Minibinder variants against a bacterial DUF501 domain-containing protein

The binder covers a surface of this bacterial DUF501 domain-containing protein where several helices, a strand and neighbouring loops meet. Aromatic and aliphatic side chains lie there among charged ones, many of them basic.

Target sequence: MVSEYEMKILAEQLGRLPREVRAIERYCPLGHPQVIRVYPLIGEKPFPTLFWLTCPSLIQQISRLEYQGVIEIVERLVQVDVSFRARYHKDHRTYITERWAELSEDDRRWVEAKGLRLVFMERGIGGVRDWDTVKCLHMHYAHHQARENVIGRWLDDHYAIVECQAKS

Starting design, a helical minibinder of 71 residues: VTLAERLFRRFEERFRGLSPRQAFAFAYSIMIDFEYESDSDFGSERDIREFRRFMRRLLELIEEEEERRRR

A model of the two together, with the target as the first chain:
């Protein structure tokens, strides 16, 4: 359970209170929240994103990579490297499975009754319908820090991404 | 008035008083909502390009402010 103190820190990190936080999946070396897991149904709307980055420094670093063209680089890898694409598609399936299991039994029945099951079963990481595309590096990096993700691992292998820590 | 223009105005108005890193984290959280809430409208290449252009400009402003504060 996320404490009231931790929720205040998250609100300061994000500039707003995040909705339906279920857990803090990772803390930075300074002890601040870094990745959260959220419930994938907010009100009566599907919310396909399961993991968020909350560390402002990581968000900024990942955004900088996006603007340097790294999305295009990783999409190219997905399209030309059969092994990378297979791992990427496995990440989508694993994510979808975990997201569906996060729902309560009652909420799963409600989602099916409302005809919303396909949103949960077909939208990949970052909400993509086409699993050969990459919309956002932040979602993949959050997934990598909470679980396993080939794009997030690739980013760590190729760039100096630094968690928040005190400098001595 | 396009969807992208409405979102640009909403983002611009909400950033006053936030630290540079808070402002970008806020924009990131809105990007998540934007992708979901406007999925049926986000299908045009023009809307995607406009949103990404806005996010790039926001990052530049935040980094300029960070540089000013260090001086």
């Amino acid at each position: 359970m996320v404490s009231e103190y931790e929720m205040k820190i998250l609100a300061e990190q994000l500039g707003r209170l995040p909705r339906e936080v279920r857990a803090i999946e990772r803390y930075c070396p300074l002890g601040h929240p870094q990745v959260i897991r959220v419930y994938p149904l907010i009100g009566e709307k599907p919310f396909p994103t399961l993991f968020w980055l909350t560390c402002p420094s990581l968000i900024q670093q990942i955004s900088r990579l996006e603007y340097q063209g790294v999305i295009e680089i990783v999409e190219r890898l997905v399209q030309v490297d059969v092994s990378f694409r297979a791992r990427y598609h496995k990440d989508h399936r694993t994510y979808i499975t975990e997201r569906w299991a996060e729902l309560s039994e009652d909420d799963r029945r409600w989602v099916e009754a409302k005809g919303l099951r396909l949103v949960f079963m077909e939208r990949g990481i970052g909400g993509v319908r086409d699993w050969d595309t990459v919309k956002c590096l932040h979602m993949h990096y959050a997934h990598h820090q909470a679980r396993e993700n080939v794009i997030g691992r690739w980013l760590d292998d190729h760039y100096a991404i630094v968690e928040c820590q005190a400098k001595s | 008035v396009t969807l992208a223009e409405r979102l640009f105005r909403r983002f611009e108005e909400r950033f006053r008083g936030l630290s540079p890193r808070q402002a970008f984290a806020f924009a990131y959280s809105i990007m998540i909502d934007f992708e979901y809430e406007s999925d049926s409208d986000f299908g045009s290449e023009r809307d995607i390009r406009e949103f990404r252009r806005f996010m790039r400009r926001l990052l530049e402003l935040i980094e300029e402010e960070e540089e000013r504060r260090r001086r």

All structures and binding outcomes here come from computation, not measurement. Each variant is built on, and compared with, the best design so far, called the parent. Mutations are always in the binder, and the residues they contact are the target's.

1. E35D shortens a glutamate that rests against the target's Lys135, and Y36R replaces a tyrosine packed on Pro48. Predicted affinity is essentially unchanged, and the starting design remains the parent. The variant cannot be placed with confidence, so the tie says little about how either side chain fits.

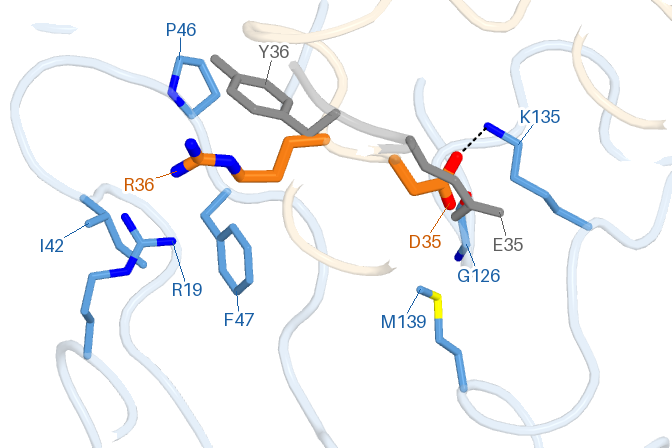
Binder mutations Y36R and E35D near the target's Phe47, Lys135 and Met139, with old side chains gray, new ones orange and target residues blue. The close-ups each come from a single predicted structure, whose polar contacts are dashed; a bond that most other predictions lack is treated as absent in the text.

2. Y28R changes a tyrosine that lies against the target's Leu53, Ile59, His138 and Met139 and hydrogen-bonds to the Leu53 backbone. L59F enlarges a leucine touching Gln60, Ser63, Arg64 and Tyr67. Predicted binding holds about level, and neither is kept. The binder shifts, putting Arg28 on the target's Pro56 and Ile59, and Phe59 on Ser63 and Tyr67. New packing elsewhere, such as binder Met31 on His138, may offset what is lost.

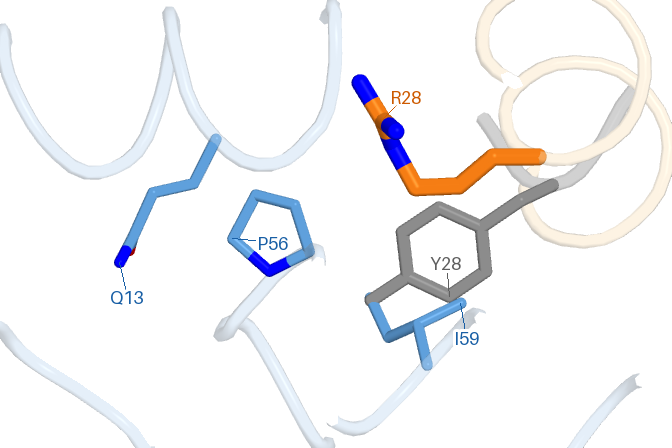
Y28R with the target's Gln13, Pro56 and Ile59, the old binder laid onto the new pose.

3. I30Y alters a position with no steady contact, and I32M one packed on the target's Trp52 and Met139. D39T removes salt bridges to Arg123 and Arg129, while R52V removes a hydrogen bond to the Lys135 backbone. Together they are predicted to diminish binding and are dropped. No reliable pose emerges. The lost polar contacts are a plausible cause, but the effects cannot be separated.

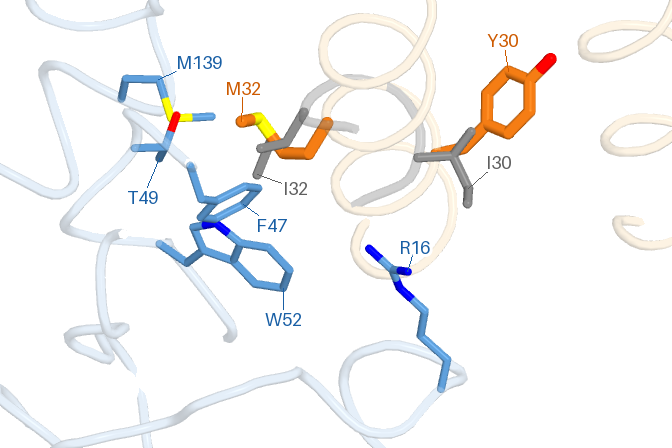
I32M and I30Y laid onto the earlier pose, near the target's Arg16, Trp52 and Met139.

4. Y28L puts an aliphatic side chain in place of the tyrosine beside the target's Leu53, and R56H replaces an arginine lying on Tyr67. Predicted affinity is lower, so the parent stands. The pose is uncertain. Leucine has no side-chain hydrogen-bond donor for the Leu53 backbone, though the histidine could equally be responsible.

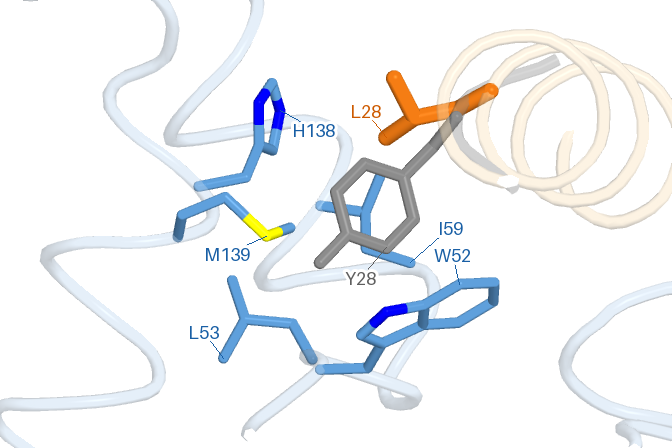
Y28L among the target's Trp52, Leu53, Ile59, His138 and Met139.

5. R52L replaces the arginine that bonds to the target's Lys135 backbone, and E66D shortens a glutamate that only grazes Gln60. The pair is predicted to diminish binding and is discarded. Without a dependable pose the reason is a guess, but the arginine is the likelier loss, since leucine cannot supply its hydrogen bond.

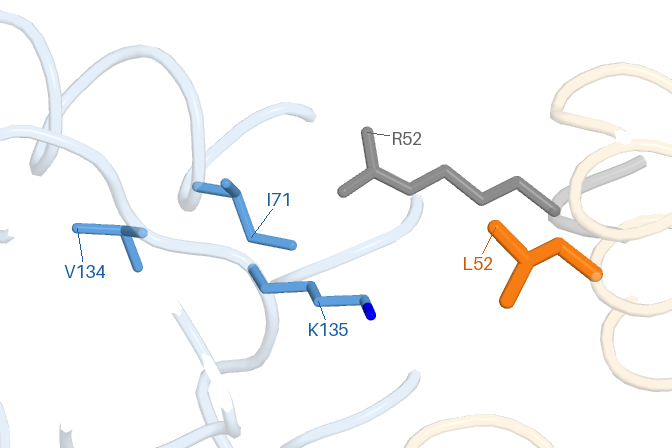
R52L beside the target's Ile71, Val134 and Lys135.

6. Y28I again replaces the tyrosine bonded to the target's Leu53, and E63D shortens the acid paired with Arg64. This variant has lower predicted affinity and is set aside, with its placement unresolved. Isoleucine may suit this partly polar site poorly, or aspartate may fall short of the arginine.

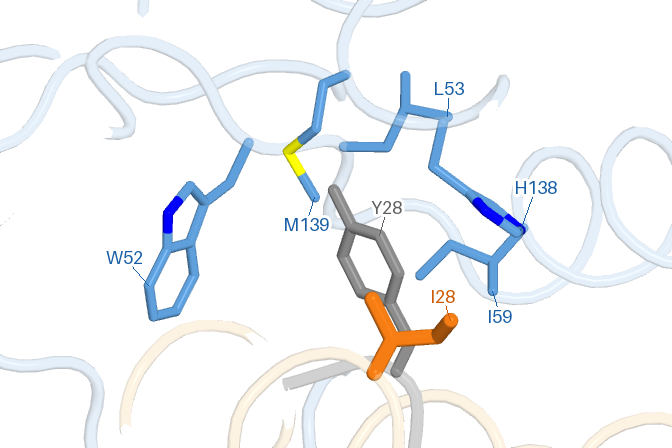
Y28I with the target's Trp52, Leu53, Ile59, His138 and Met139.

7. Y28N makes the same tyrosine small and polar, and I30E puts a charge at a position with no steady contact. Predicted affinity stays about the same, and the parent is retained. The pose is again unreliable. The result hints that position 28 accepts polar side chains more readily than aliphatic ones, although each has come with a different second mutation.

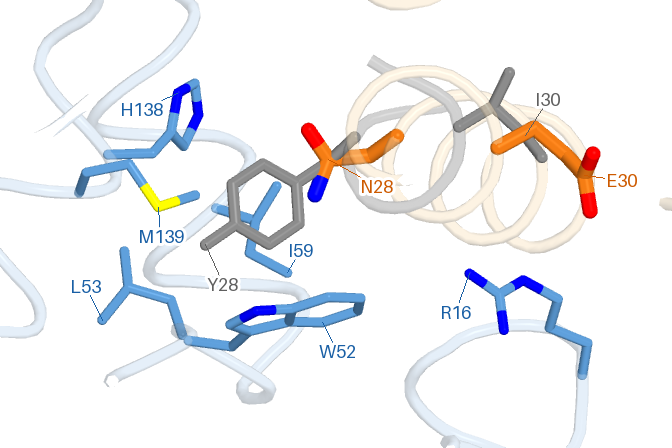
Y28N and I30E near the target's Arg16, Trp52, Leu53 and His138.

8. D33N neutralizes an aspartate paired with the target's Arg16 and Arg19, and R56T shortens the residue on Tyr67. There is little change in predicted binding, and neither is adopted. Asn33 packs on the target's Phe47 and Trp52, while Thr56 still reaches Tyr67. Binder Glu35 gains a salt bridge to Lys135, which may help compensate for those lost.

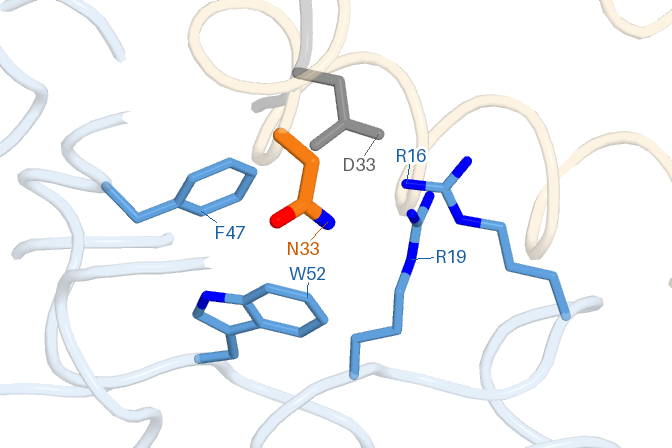
D33N with the target's Arg16, Arg19, Phe47 and Trp52.

9. R14V and E66V change residues that just brush the target's Gly15 and Gln60, respectively. Q22M removes a hydrogen bond to the Glu12 backbone, and E63R reverses the charge facing Arg64. Predicted affinity is about level, so the parent stays. With no trustworthy pose, there are no contacts to explain why placing like charges together carries no apparent cost.

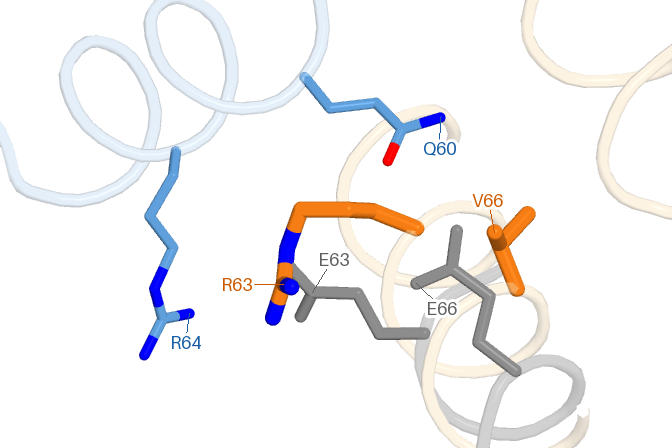
E63R and E66V beside the target's Gln60 and Arg64.

10. F8L trims a first-helix phenylalanine with no steady target contact, and F42L trims a loop phenylalanine packed on the target's Lys135. Predicted affinity is much higher, and this variant becomes the parent. Neither leucine makes a steady contact, but the binder settles into a different pose. Its Phe24 reaches the target's Arg64, its Glu35 pairs with Lys135 and its Tyr36 packs on Ile42, while its Ile32 leaves Met139. The benefit is probably indirect, with smaller side chains letting the helices and loop seat differently. Which mutation matters more is unknown.

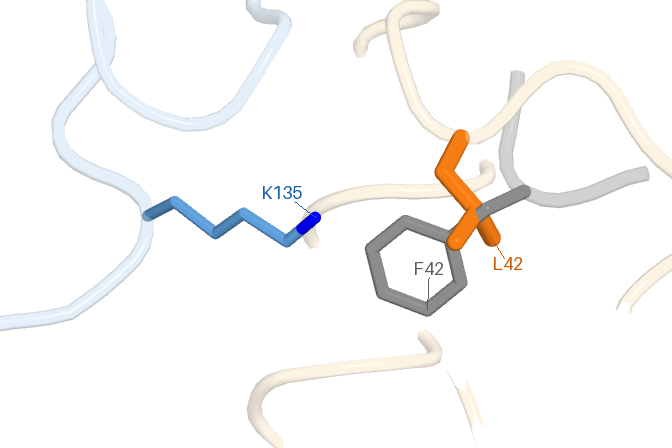
F42L near the target's Lys135, the old binder laid onto the new pose.

11. S38E changes a loop serine whose backbone now hydrogen-bonds to the target's Lys45, and F51D replaces a phenylalanine packed on Lys135. Predicted affinity falls sharply, and both are rejected. No convincing pose is found. Acids near lysines might look attractive, but aspartate may be too short to cover the Lys135 side chain, and glutamate may disturb the loop or repel the target's nearby Glu44.

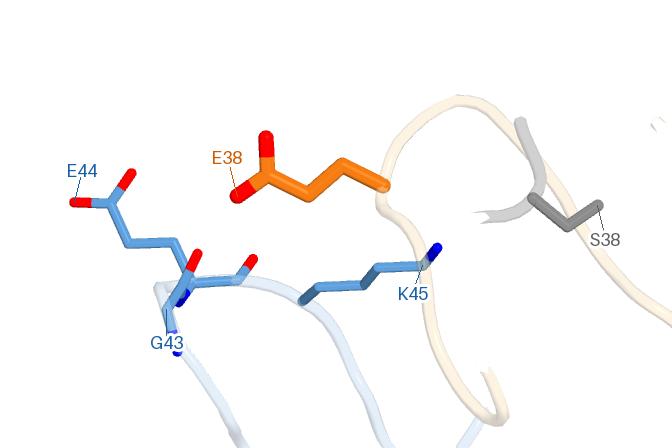
S38E laid onto the earlier pose, beside the target's Gly43, Glu44 and Lys45.

12. E13R and E64A remove acids from the first and third helices, neither in steady contact with the target. The pair is predicted to boost binding and is carried forward. The new residues also stay clear of the interface. Binder Leu59 gains the target's Glu66, and binder Ile48 loses Thr133, which hardly explains the gain. A change in overall charge or helix stability is possible.

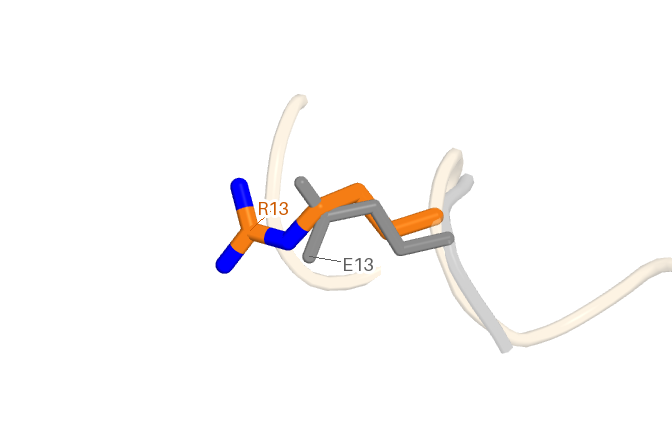
E13R, with no target residue close enough to be drawn.

13. E37D shortens a residue at the fringe of the target's Lys45. R52H replaces an arginine that in this parent pairs with Glu72 and Glu75, bonds to the Val134 backbone and packs on Ile71 and Lys135. Predicted affinity is much lower, and the parent is kept. Asp37 remains marginal, while His52 makes no steady contact and the pose shifts. Histidine, shorter and mostly uncharged, probably cannot serve this acidic patch, consistent with the earlier declines when valine or leucine occupied the position.

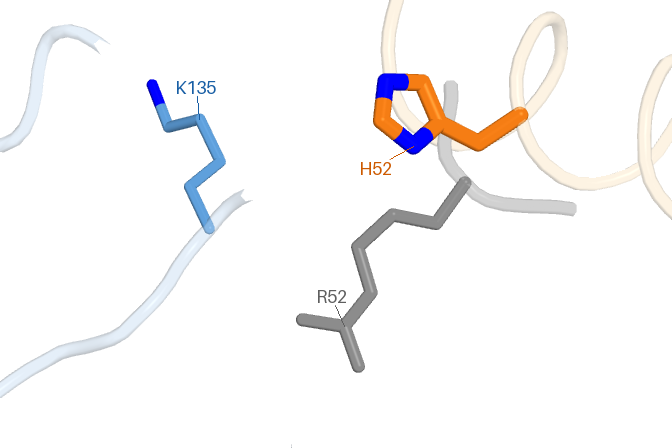
R52H near the target's Lys135, the old binder laid onto the new pose.

14. A25T enlarges an alanine that skims the target's Gln13, Leu14 and Ile59, and S29N changes a serine hydrogen-bonded to Arg16. F51Q replaces the ring on Lys135, and R56M replaces an arginine that packs on Tyr67 and bonds to its backbone. The set is predicted to boost binding and becomes the parent. Thr25 packs on the target's Leu14, and Asn29 bonds to the Leu14 backbone while holding Arg16. Gln51 both packs on Lys135 and hydrogen-bonds to it, and Met56 stays on Tyr67. Closer packing and new hydrogen bonds probably contribute, though no mutation can be credited alone.

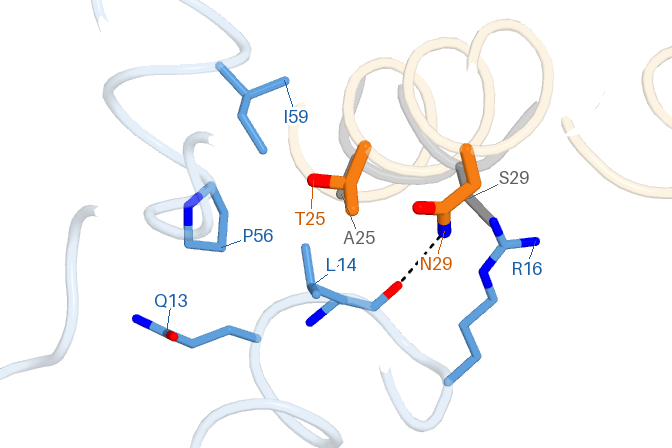
S29N and A25T with the target's Gln13, Leu14, Arg16 and Ile59.

15. R21E reverses the charge of a residue that lies on the target's Pro56 and Ser57 and bonds to Gln60. I32F enlarges the side chain against Phe47 and Trp52. Predicted binding scarcely moves, and neither is kept. Glu21 retains Pro56 and bonds to Gln60 through its own backbone, while Phe32 additionally reaches Ile42. The target's Arg123 trades its salt bridge with binder Asp41 for one with Glu35, so gains and losses may cancel.

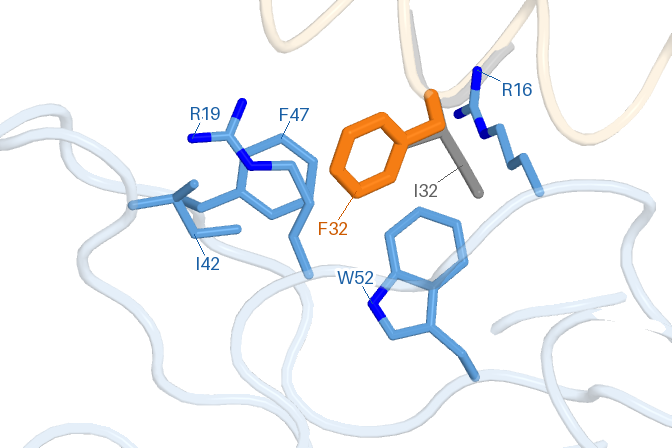
I32F with the target's Ile42, Phe47 and Trp52.

16. F24Y adds a hydroxyl to the ring lying on the target's Gln60, Ser63 and Arg64. Y28H changes the tyrosine now against Trp52, Leu53, Ile59 and His138. Predicted affinity is comparable, leaving the parent in place. Tyr24 keeps the same neighbours, and His28 keeps all but Leu53. That suggests the hydrogen bond to the Leu53 backbone is dispensable here.

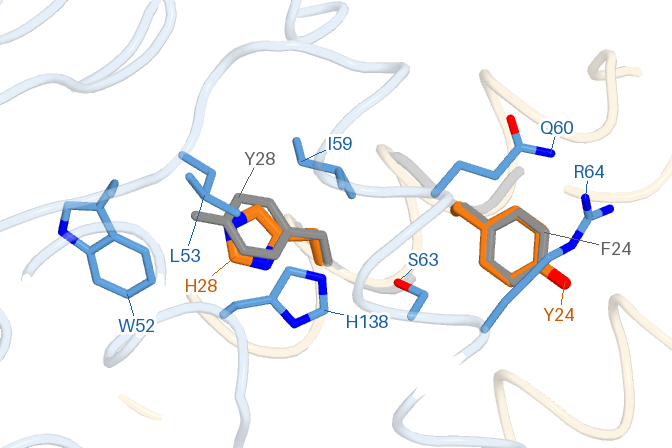
Y28H and F24Y with the target's Trp52, Leu53, Ile59, Gln60, Ser63, Arg64 and His138.

17. D33Q, D41W and R49N replace residues that form salt bridges, respectively, to the target's Arg16, to Arg123 and Arg129, and to Glu75. M56Y changes the methionine on Tyr67. The combination is predicted to diminish binding greatly and is rejected. Gln33 and Asn49 make no steady contact. Trp41 packs widely around the target's Phe47, Pro48 and Arg123, and Tyr56 bonds to Glu72, but binder Gly43 loses its backbone bond to Arg129. The new contacts apparently cannot repay so many lost charge pairs, though neutralizing position 33 was tolerated earlier.

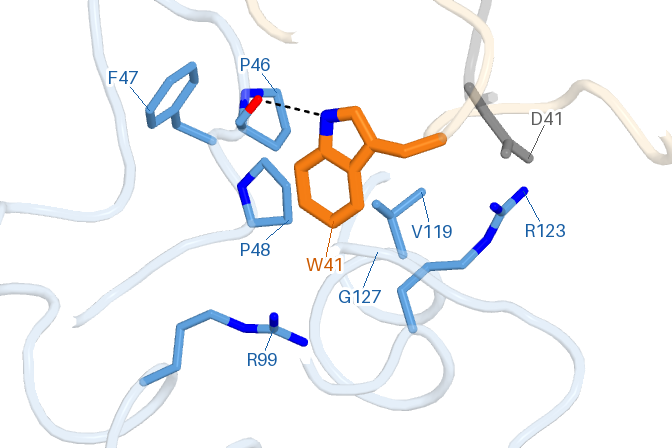
D41W with the target's Pro46, Phe47, Pro48, Val119 and Arg123.

The best design is variant 14, carrying F8L, E13R, A25T, S29N, F42L, F51Q, R56M and E64A. Its predicted affinity is much higher than that of the start, and its interface is modelled with confidence.

Final sequence: VTLAERLLRRFERRFRGLSPRQAFTFAYNIMIDFEYESDSDLGSERDIREQRRFMMRLLELIEAEEERRRR

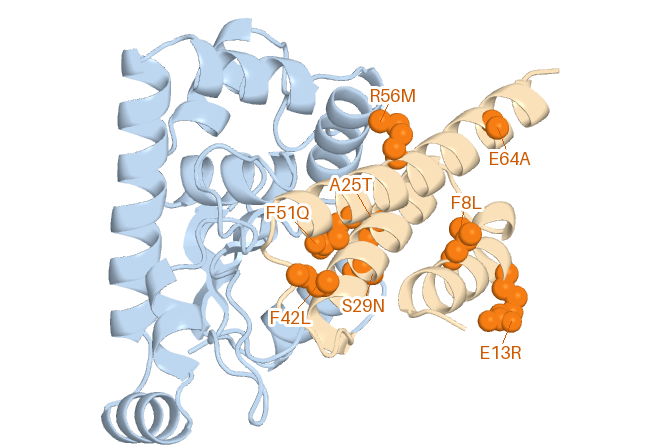
The final complex, with the target pale blue, the binder pale orange and side chains that differ from the start as orange spheres.

The predictions favor a binder with a well-packed second helix, flanked by matching charges. On that helix, an aromatic ring at 24 covers the target's Gln60, Ser63 and Arg64, and tyrosine or histidine at 28 sits against Trp52, Ile59 and His138. Isoleucine or phenylalanine at 32 meets Phe47 and Trp52. Threonine at 25 and asparagine at 29 suit the target's Leu14 and Arg16.

The clearest preference is for binder Arg52, reaching the target's Glu72 and Glu75, since every variant replacing it has lower predicted affinity. Binder Arg49 joins it at Glu75. The favored design also offers Asp41 to the target's Arg123 and Arg129, Asp33 to Arg16, and Glu63 and Glu66 to Arg64. Glutamine at 51 serves Lys135, and methionine at 56 lies on Tyr67. The largest predicted gain comes with leucines at 8 and 42, so positions without steady target contacts also deserve attention.

The predictions argue against aliphatic residues at 28, the pairing of acids at 38 and 51, and giving up several salt bridges for bulkier packing. Because every variant combines mutations, these preferences remain inferences.